A nanobody against an acidic face of AbiQ

The site on protein AbiQ from Erysipelotrichales posed a problem of mixed chemistry. Aspartates and glutamates lay among tyrosines and aliphatic residues, so a binder had to cover nonpolar surface without stranding carboxylates away from water or a polar partner. Every statement about binding here rests on a prediction, with structures and outcomes alike computed rather than measured.

Target sequence: MHDYEIKKLSEQFYKDYPHDQYQEILTKDGRSYDVVLFEIDYLADYYVCVPFRTEMKHNNGYKFKFSDRSKKHQSGLDFSKLVIVSKDDYIGESSTIDIDEYKEFEKQEDYIHNNLEKYIYGYVEHVNGHMPLHIKQFERKYKYSTLKYFHKELGIIIKR

Starting nanobody, 123 residues: DVQLVESGGGLVQAGGSLRLSCAASGFTFRKRSMYWGRQAPGKGREWVSGIRWLSGKTYYASSVKGRFTISRDNAKNTLYLQMNNLKPEDTALYYCATPGPGFPRSLEDFGYWGQGTQVTVSS

A model of the two together, with the target as the first chain:
Amino acid sequence: MHDYEIKKLSEQFYKDYPHDQYQEILTKDGRSYDVVLFEIDYLADYYVCVPFRTEMKHNNGYKFKFSDRSKKHQSGLDFSKLVIVSKDDYIGESSTIDIDEYKEFEKQEDYIHNNLEKYIYGYVEHVNGHMPLHIKQFERKYKYSTLKYFHKELGIIIKR
Amino acid sequence: DVQLVESGGGLVQAGGSLRLSCAASGFTFRKRSMYWGRQAPGKGREWVSGIRWLSGKTYYASSVKGRFTISRDNAKNTLYLQMNNLKPEDTALYYCATPGPGFPRSLEDFGYWGQGTQVTVSS
């Protein structure tokens, strides 16, 4: 994986997005999560940052499946915990991940990218009322998603 | 204000080459995927090529693949299209485009387009 694709979010990001206001944004005491940076045509000027995690007990992401270790730990890319940022100051140092997960990500990159786009698009279409999901479907996908924090970046205008 | 200004078009004989440029301003060029489109007289608009900003991945319509090369210079805020082995069917108005800020309401809602530069390929 090229260095620009796997990063940590910076201290400045967490200063501007503190956990007490942004509870769904993943944090650990003293450590940030590794993220993959994605580009999406319709989110011009933005980094879409998707965290790697373990114990991903839902299907709103990509679960690694090439190694038994990854499956045992329920490791994956958690789409529901993405952040959308434009400032370069929010992109921190380069990082590395497990070599088997890195190789799997490389092989599955187009698949993962397409599913990420669908995940974001489905949220926007629901909130804008264009293709609304049934309430239980929406909650299963998006209730604990970070997407609610990025309505400005997504171009969503809340109707009254 | 977003501005996209194409140049480098002209009259060229079949088999010849041209290099198109698109000067961009009014947005963060290095963080924007960029595209070339064209429209021949009496025909619909078609996509020609694209380049993504983060990965650098390039895309080409099947009719131009192997003959055209898209590139960008982020220091100069300029997009290029090198067109080789030109054919009469390449005659068209060529324009550059980029997605707008924010999430579009439909996939056909493409953000900004230039005015275009005419390419004419004679036999």

Numbering is sequential along each chain and follows no antibody scheme. At the start, the binder's CDR1 faced target D45 and D88, its CDR2 lay across target L37 to E39, and its CDR3 reached target Y42, Y121 and V124.

The first mutation, K31R in CDR1, was expected to enhance affinity and was carried forward. Arginine kept the lysine's salt bridge to target D88, its backbone hydrogen bonds with D45 and S86, and its packing on D45 and Y47. It added a hydrogen bond to the D45 backbone, plausibly because a guanidinium group can donate in several directions.

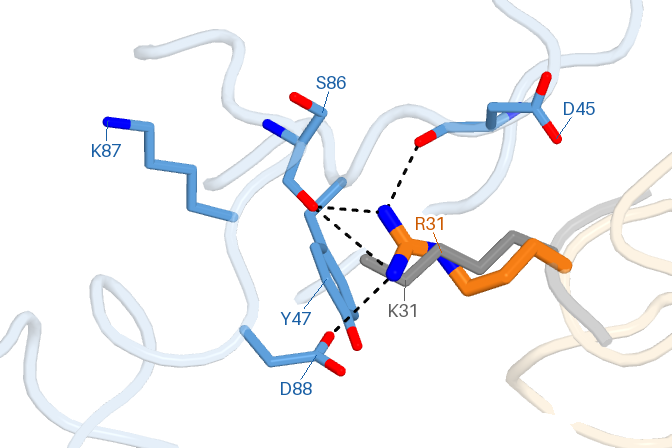
K31R near target D45, Y47, S86 and D88, with the old side chain gray, the new one orange and target residues blue. Dashes in these pictures mark polar contacts in a single prediction; the discussion ignores those that don't recur across predictions.

The double mutant R30L with S55K was less likely to bind than the running best, by the model. Leucine gave up a CDR1 salt bridge to target D88. In CDR2, lysine lay along target D3, Y4 and E5, and the backbone hydrogen bond from position 55 moved from E39 to D3. Binder R52 also lost hold of target E109 and H113. Neither mutation could be blamed alone, and neither was kept.

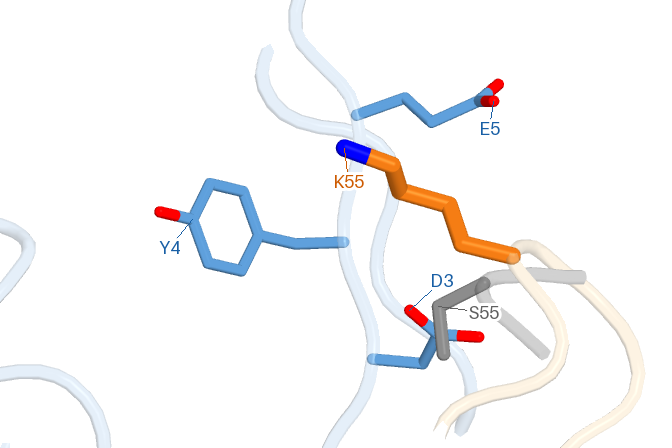
S55K beside target D3, Y4 and E5, with the old binder laid onto the new pose.

S55T was predicted to be damaging and was dropped. Threonine touched target D3 but lacked the serine's backbone hydrogen bond to E39, and binder R52 again parted from target E109 and H113. A branch so near the backbone may have disturbed the loop.

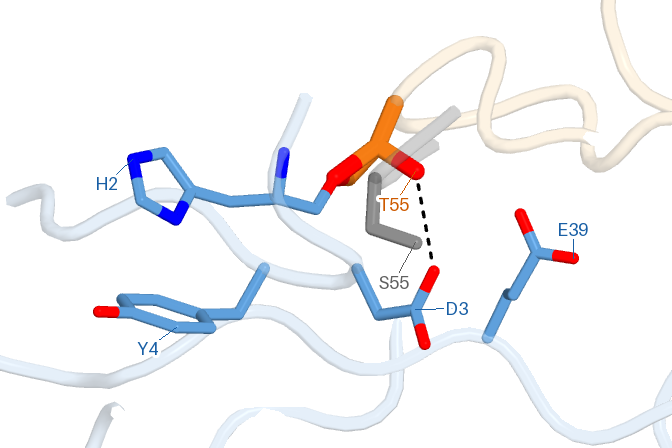
S55T with target H2, D3, Y4 and E39.

Together, L54I in CDR2 and G100A in CDR3 were predicted to be advantageous, and both entered the running best. Isoleucine met the same target residues as leucine: L37, F38, E39 and Y47. Alanine, like glycine, only grazed the target, but neighbouring P101 now rested on target A44, and binder G102 formed a backbone hydrogen bond with target Y42. A better seated CDR3 was one possible explanation, though this mutant could not separate the two contributions.

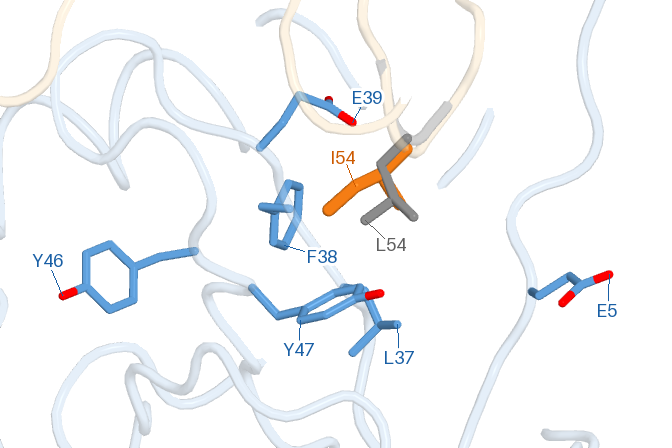
L54I among target L37, F38, E39 and Y47.

F103M in CDR3 was expected to reduce affinity, so phenylalanine stayed. Both side chains lay against target Y42, Y121 and V124, leaving the contacts with no explanation to offer. A rigid ring may suit this tyrosine-lined patch better than a flexible thioether.

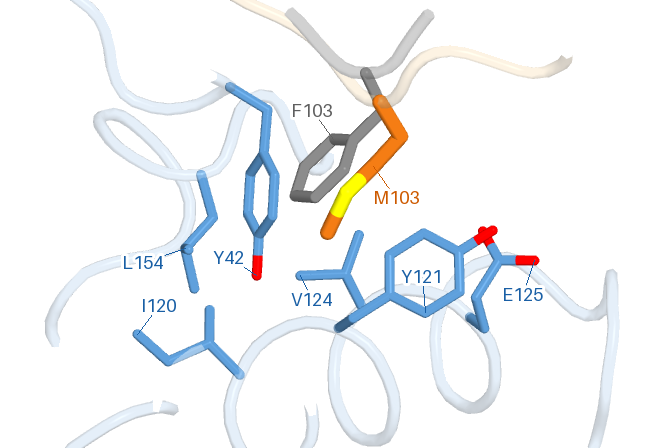
F103M facing target Y42, Y121, V124 and L154.

S55Y made binding more likely, by the model, and was retained. Serine had touched target Y4 and hydrogen-bonded to E39. Tyrosine instead spread over Y4, E5 and L37 and hydrogen-bonded to the backbones of the latter two. Meanwhile, a backbone bond to target E39 passed from binder I54 to W53. The ring and its hydroxyl probably offered a combination of broad packing and polar anchoring that threonine and lysine had not.

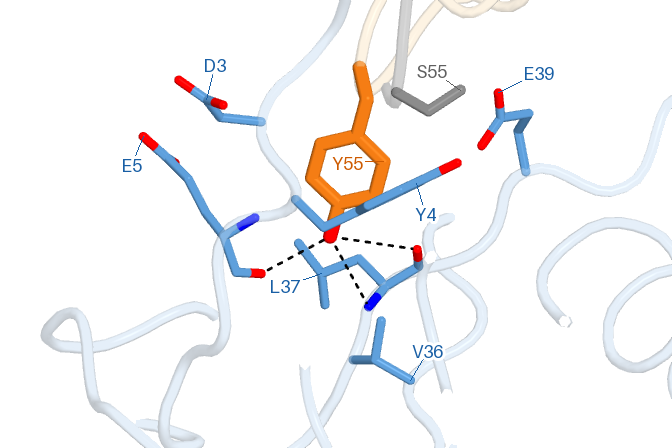
S55Y with target Y4, E5, L37 and E39.

T28R in CDR1 was predicted to be tolerated, with no clear change, and was not adopted. Threonine had scarcely reached target D45, whereas arginine packed against it and formed a salt bridge. Binder Y55, however, lost its hydrogen bond to target L37. That loss, or the cost of desolvating the charges, may have cancelled any gain.

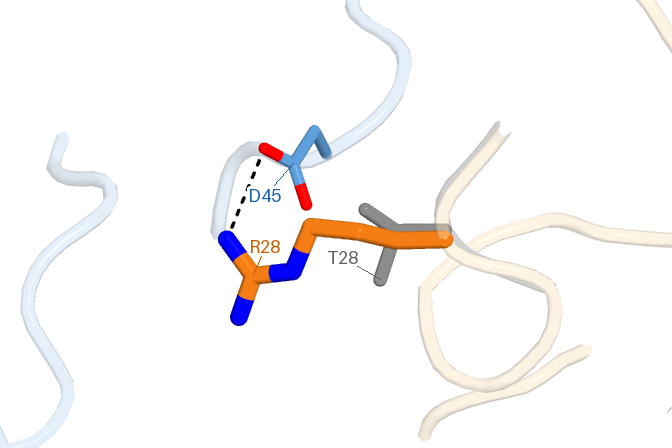
T28R beside target D45.

The reversion I54L was expected to reduce affinity sharply and was rejected. Leucine kept the same packing partners and even regained a backbone hydrogen bond to target E39. Nearby, though, binder R52 exchanged its salt bridge with target E109 for one with E117 and lost its contacts with H113. This single mutation showed that isoleucine mattered in the running best, perhaps because its shape held CDR2 where R52 could reach those partners.

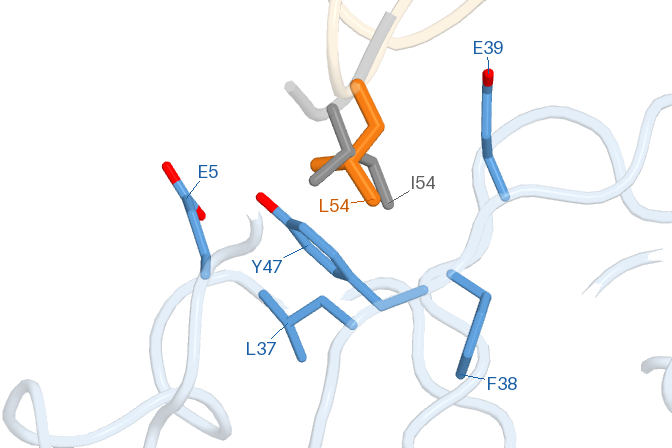
I54L among target L37, F38, E39 and Y47.

Combining R32M with Y55N left the nanobody far less likely to bind, by the model, and the pair was discarded. Binder R32 had rested on target A44, and Y55 on target Y4, E5 and L37. The mutant could not be placed reliably on the target, so its contacts were unknown. Losing a positive charge, an aromatic ring or both could have been responsible.

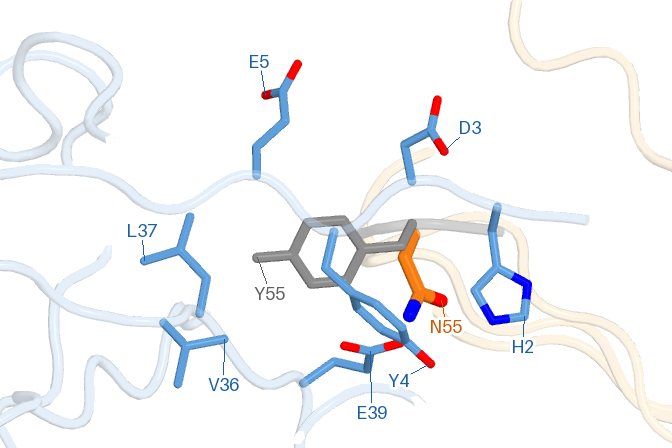
Y55N near target Y4, E5 and L37, with the mutant laid onto the earlier design's pose.

Y35F in CDR1 was predicted to be damaging, and tyrosine remained. It had both hydrogen-bonded to and packed against target D41, while phenylalanine made no lasting contact. Since the two differ only by a hydroxyl, that donor to the carboxylate was probably what the position supplied.

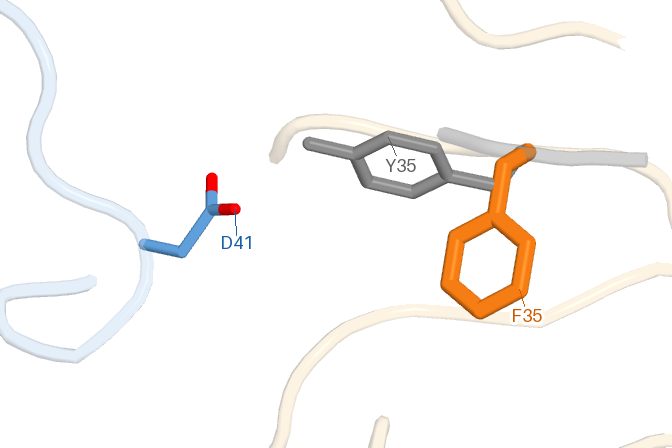
Y35F next to target D41.

Restoring lysine with R31K left predicted affinity about the same, and the running best kept arginine. Lysine still formed the salt bridge to target D88, bonded to the backbones of D45 and S86, and also packed on Y47. Arginine's earlier advantage was no longer evident in this background.

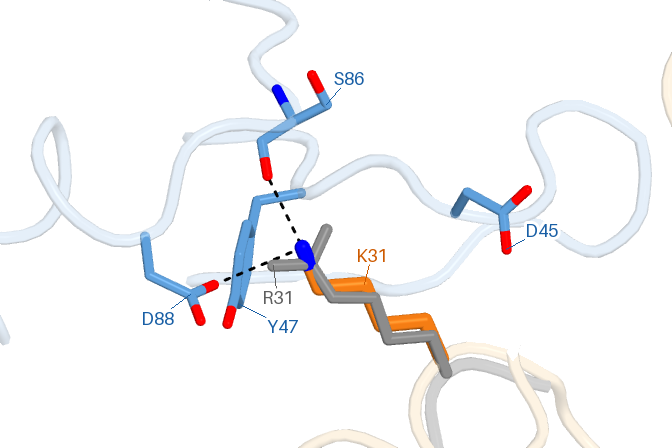
R31K with target D45, Y47, S86 and D88.

The mutant carrying I54L and F103L was predicted to bind far more weakly and was set aside. Binder F103 had by now spanned target Y42, L43, Y121, V124 and L154, of which the smaller leucine reached only Y42 and Y121. Binder R52 again left target E109 and H113. Because I54L alone had been so costly, the share due to F103L was uncertain.

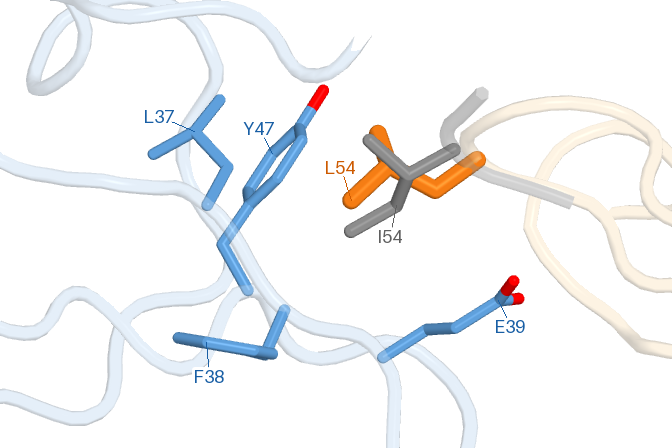
I54L against target L37, F38, E39 and Y47.

S33P in CDR1 was predicted to be severely damaging and was not kept. Neither residue did more than brush the target near D41, yet binder R31 lost packing on target D45, and R52 lost contacts with target E109 and H113. Proline restricts the backbone and removes an amide hydrogen, which may have shifted the surrounding loops.

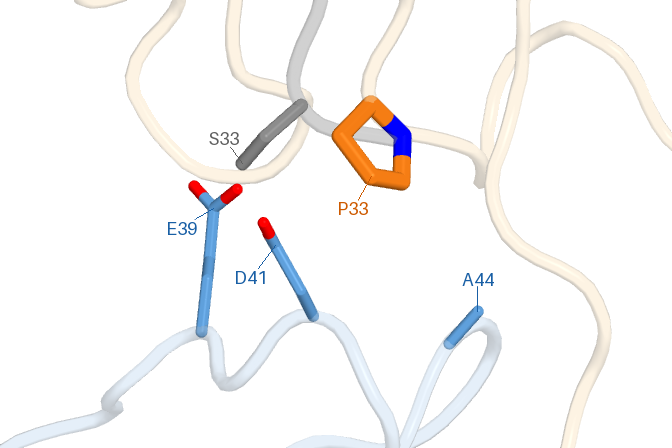
S33P near target E39, D41 and A44.

At the same position, S33M was expected to reduce affinity greatly, so serine stayed. Methionine also made only glancing contact, but binder R52 lost its salt bridge to target E39, and binder Y35 its packing on target D41. Taken with proline, this suggested a need for a small, perhaps polar residue with an ordinary backbone.

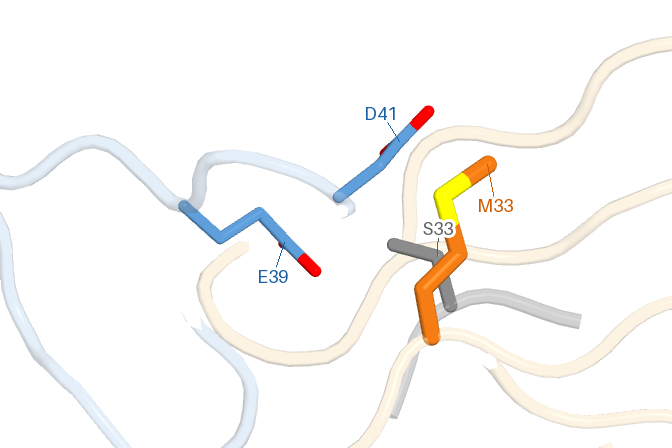
S33M beside target E39 and D41.

Pairing I54L with F110Y in CDR3 made binding far less likely, by the model, and neither was adopted. Binder position 110 had no stable target contact with either ring, and leucine packed where isoleucine had. Binder R52 gave up target E109 and H113 and paired with D41. The loss resembled that of I54L alone and revealed little about F110Y.

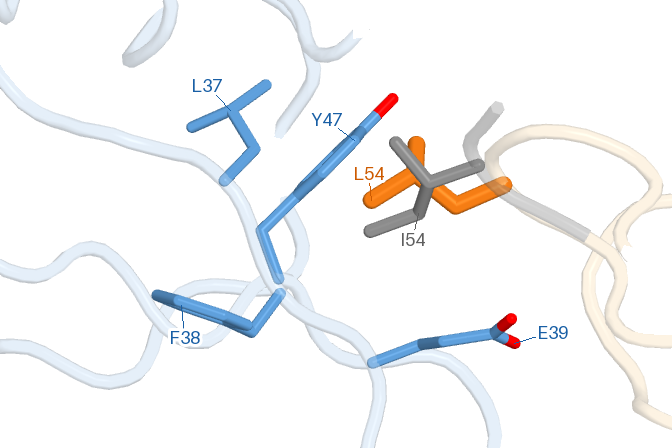
I54L with target L37, F38, E39 and Y47.

The best design overall carried K31R, L54I, S55Y and G100A. Its interface was modelled with confidence, and it was predicted to bind far better than the starting nanobody.

Final sequence: DVQLVESGGGLVQAGGSLRLSCAASGFTFRRRSMYWGRQAPGKGREWVSGIRWIYGKTYYASSVKGRFTISRDNAKNTLYLQMNNLKPEDTALYYCATPAPGFPRSLEDFGYWGQGTQVTVSS

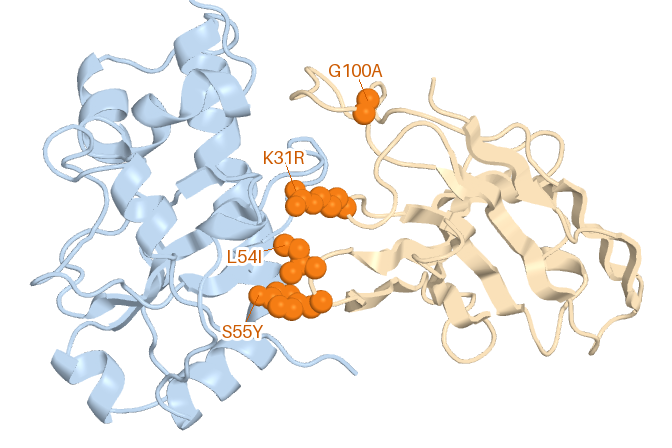
The whole final complex, with the target pale blue, the binder pale orange and side chains that differ from the start as orange spheres.

The predictions favored a binder that paired this site's acids with cations and hydrogen-bond donors. Binder R30 and either arginine or lysine at 31 met target D88, and the Y35 hydroxyl met target D41. Binder R52 joined target E39, E109 and H113, while K57 met target E109 and D110. For packing, they favored isoleucine at 54 over target L37, F38 and Y47, tyrosine at 55 along target Y4 and E5, and phenylalanine at 103 among target Y42, Y121 and V124.

They argued against proline or methionine at 33, phenylalanine at 35, leucine at 54, threonine at 55 and methionine at 103, and gave no reward for extra charge at 28. Conservative swaps deserved particular caution, since several disfavored mutants kept their local packing while binder R52 slipped away from target E109 and H113.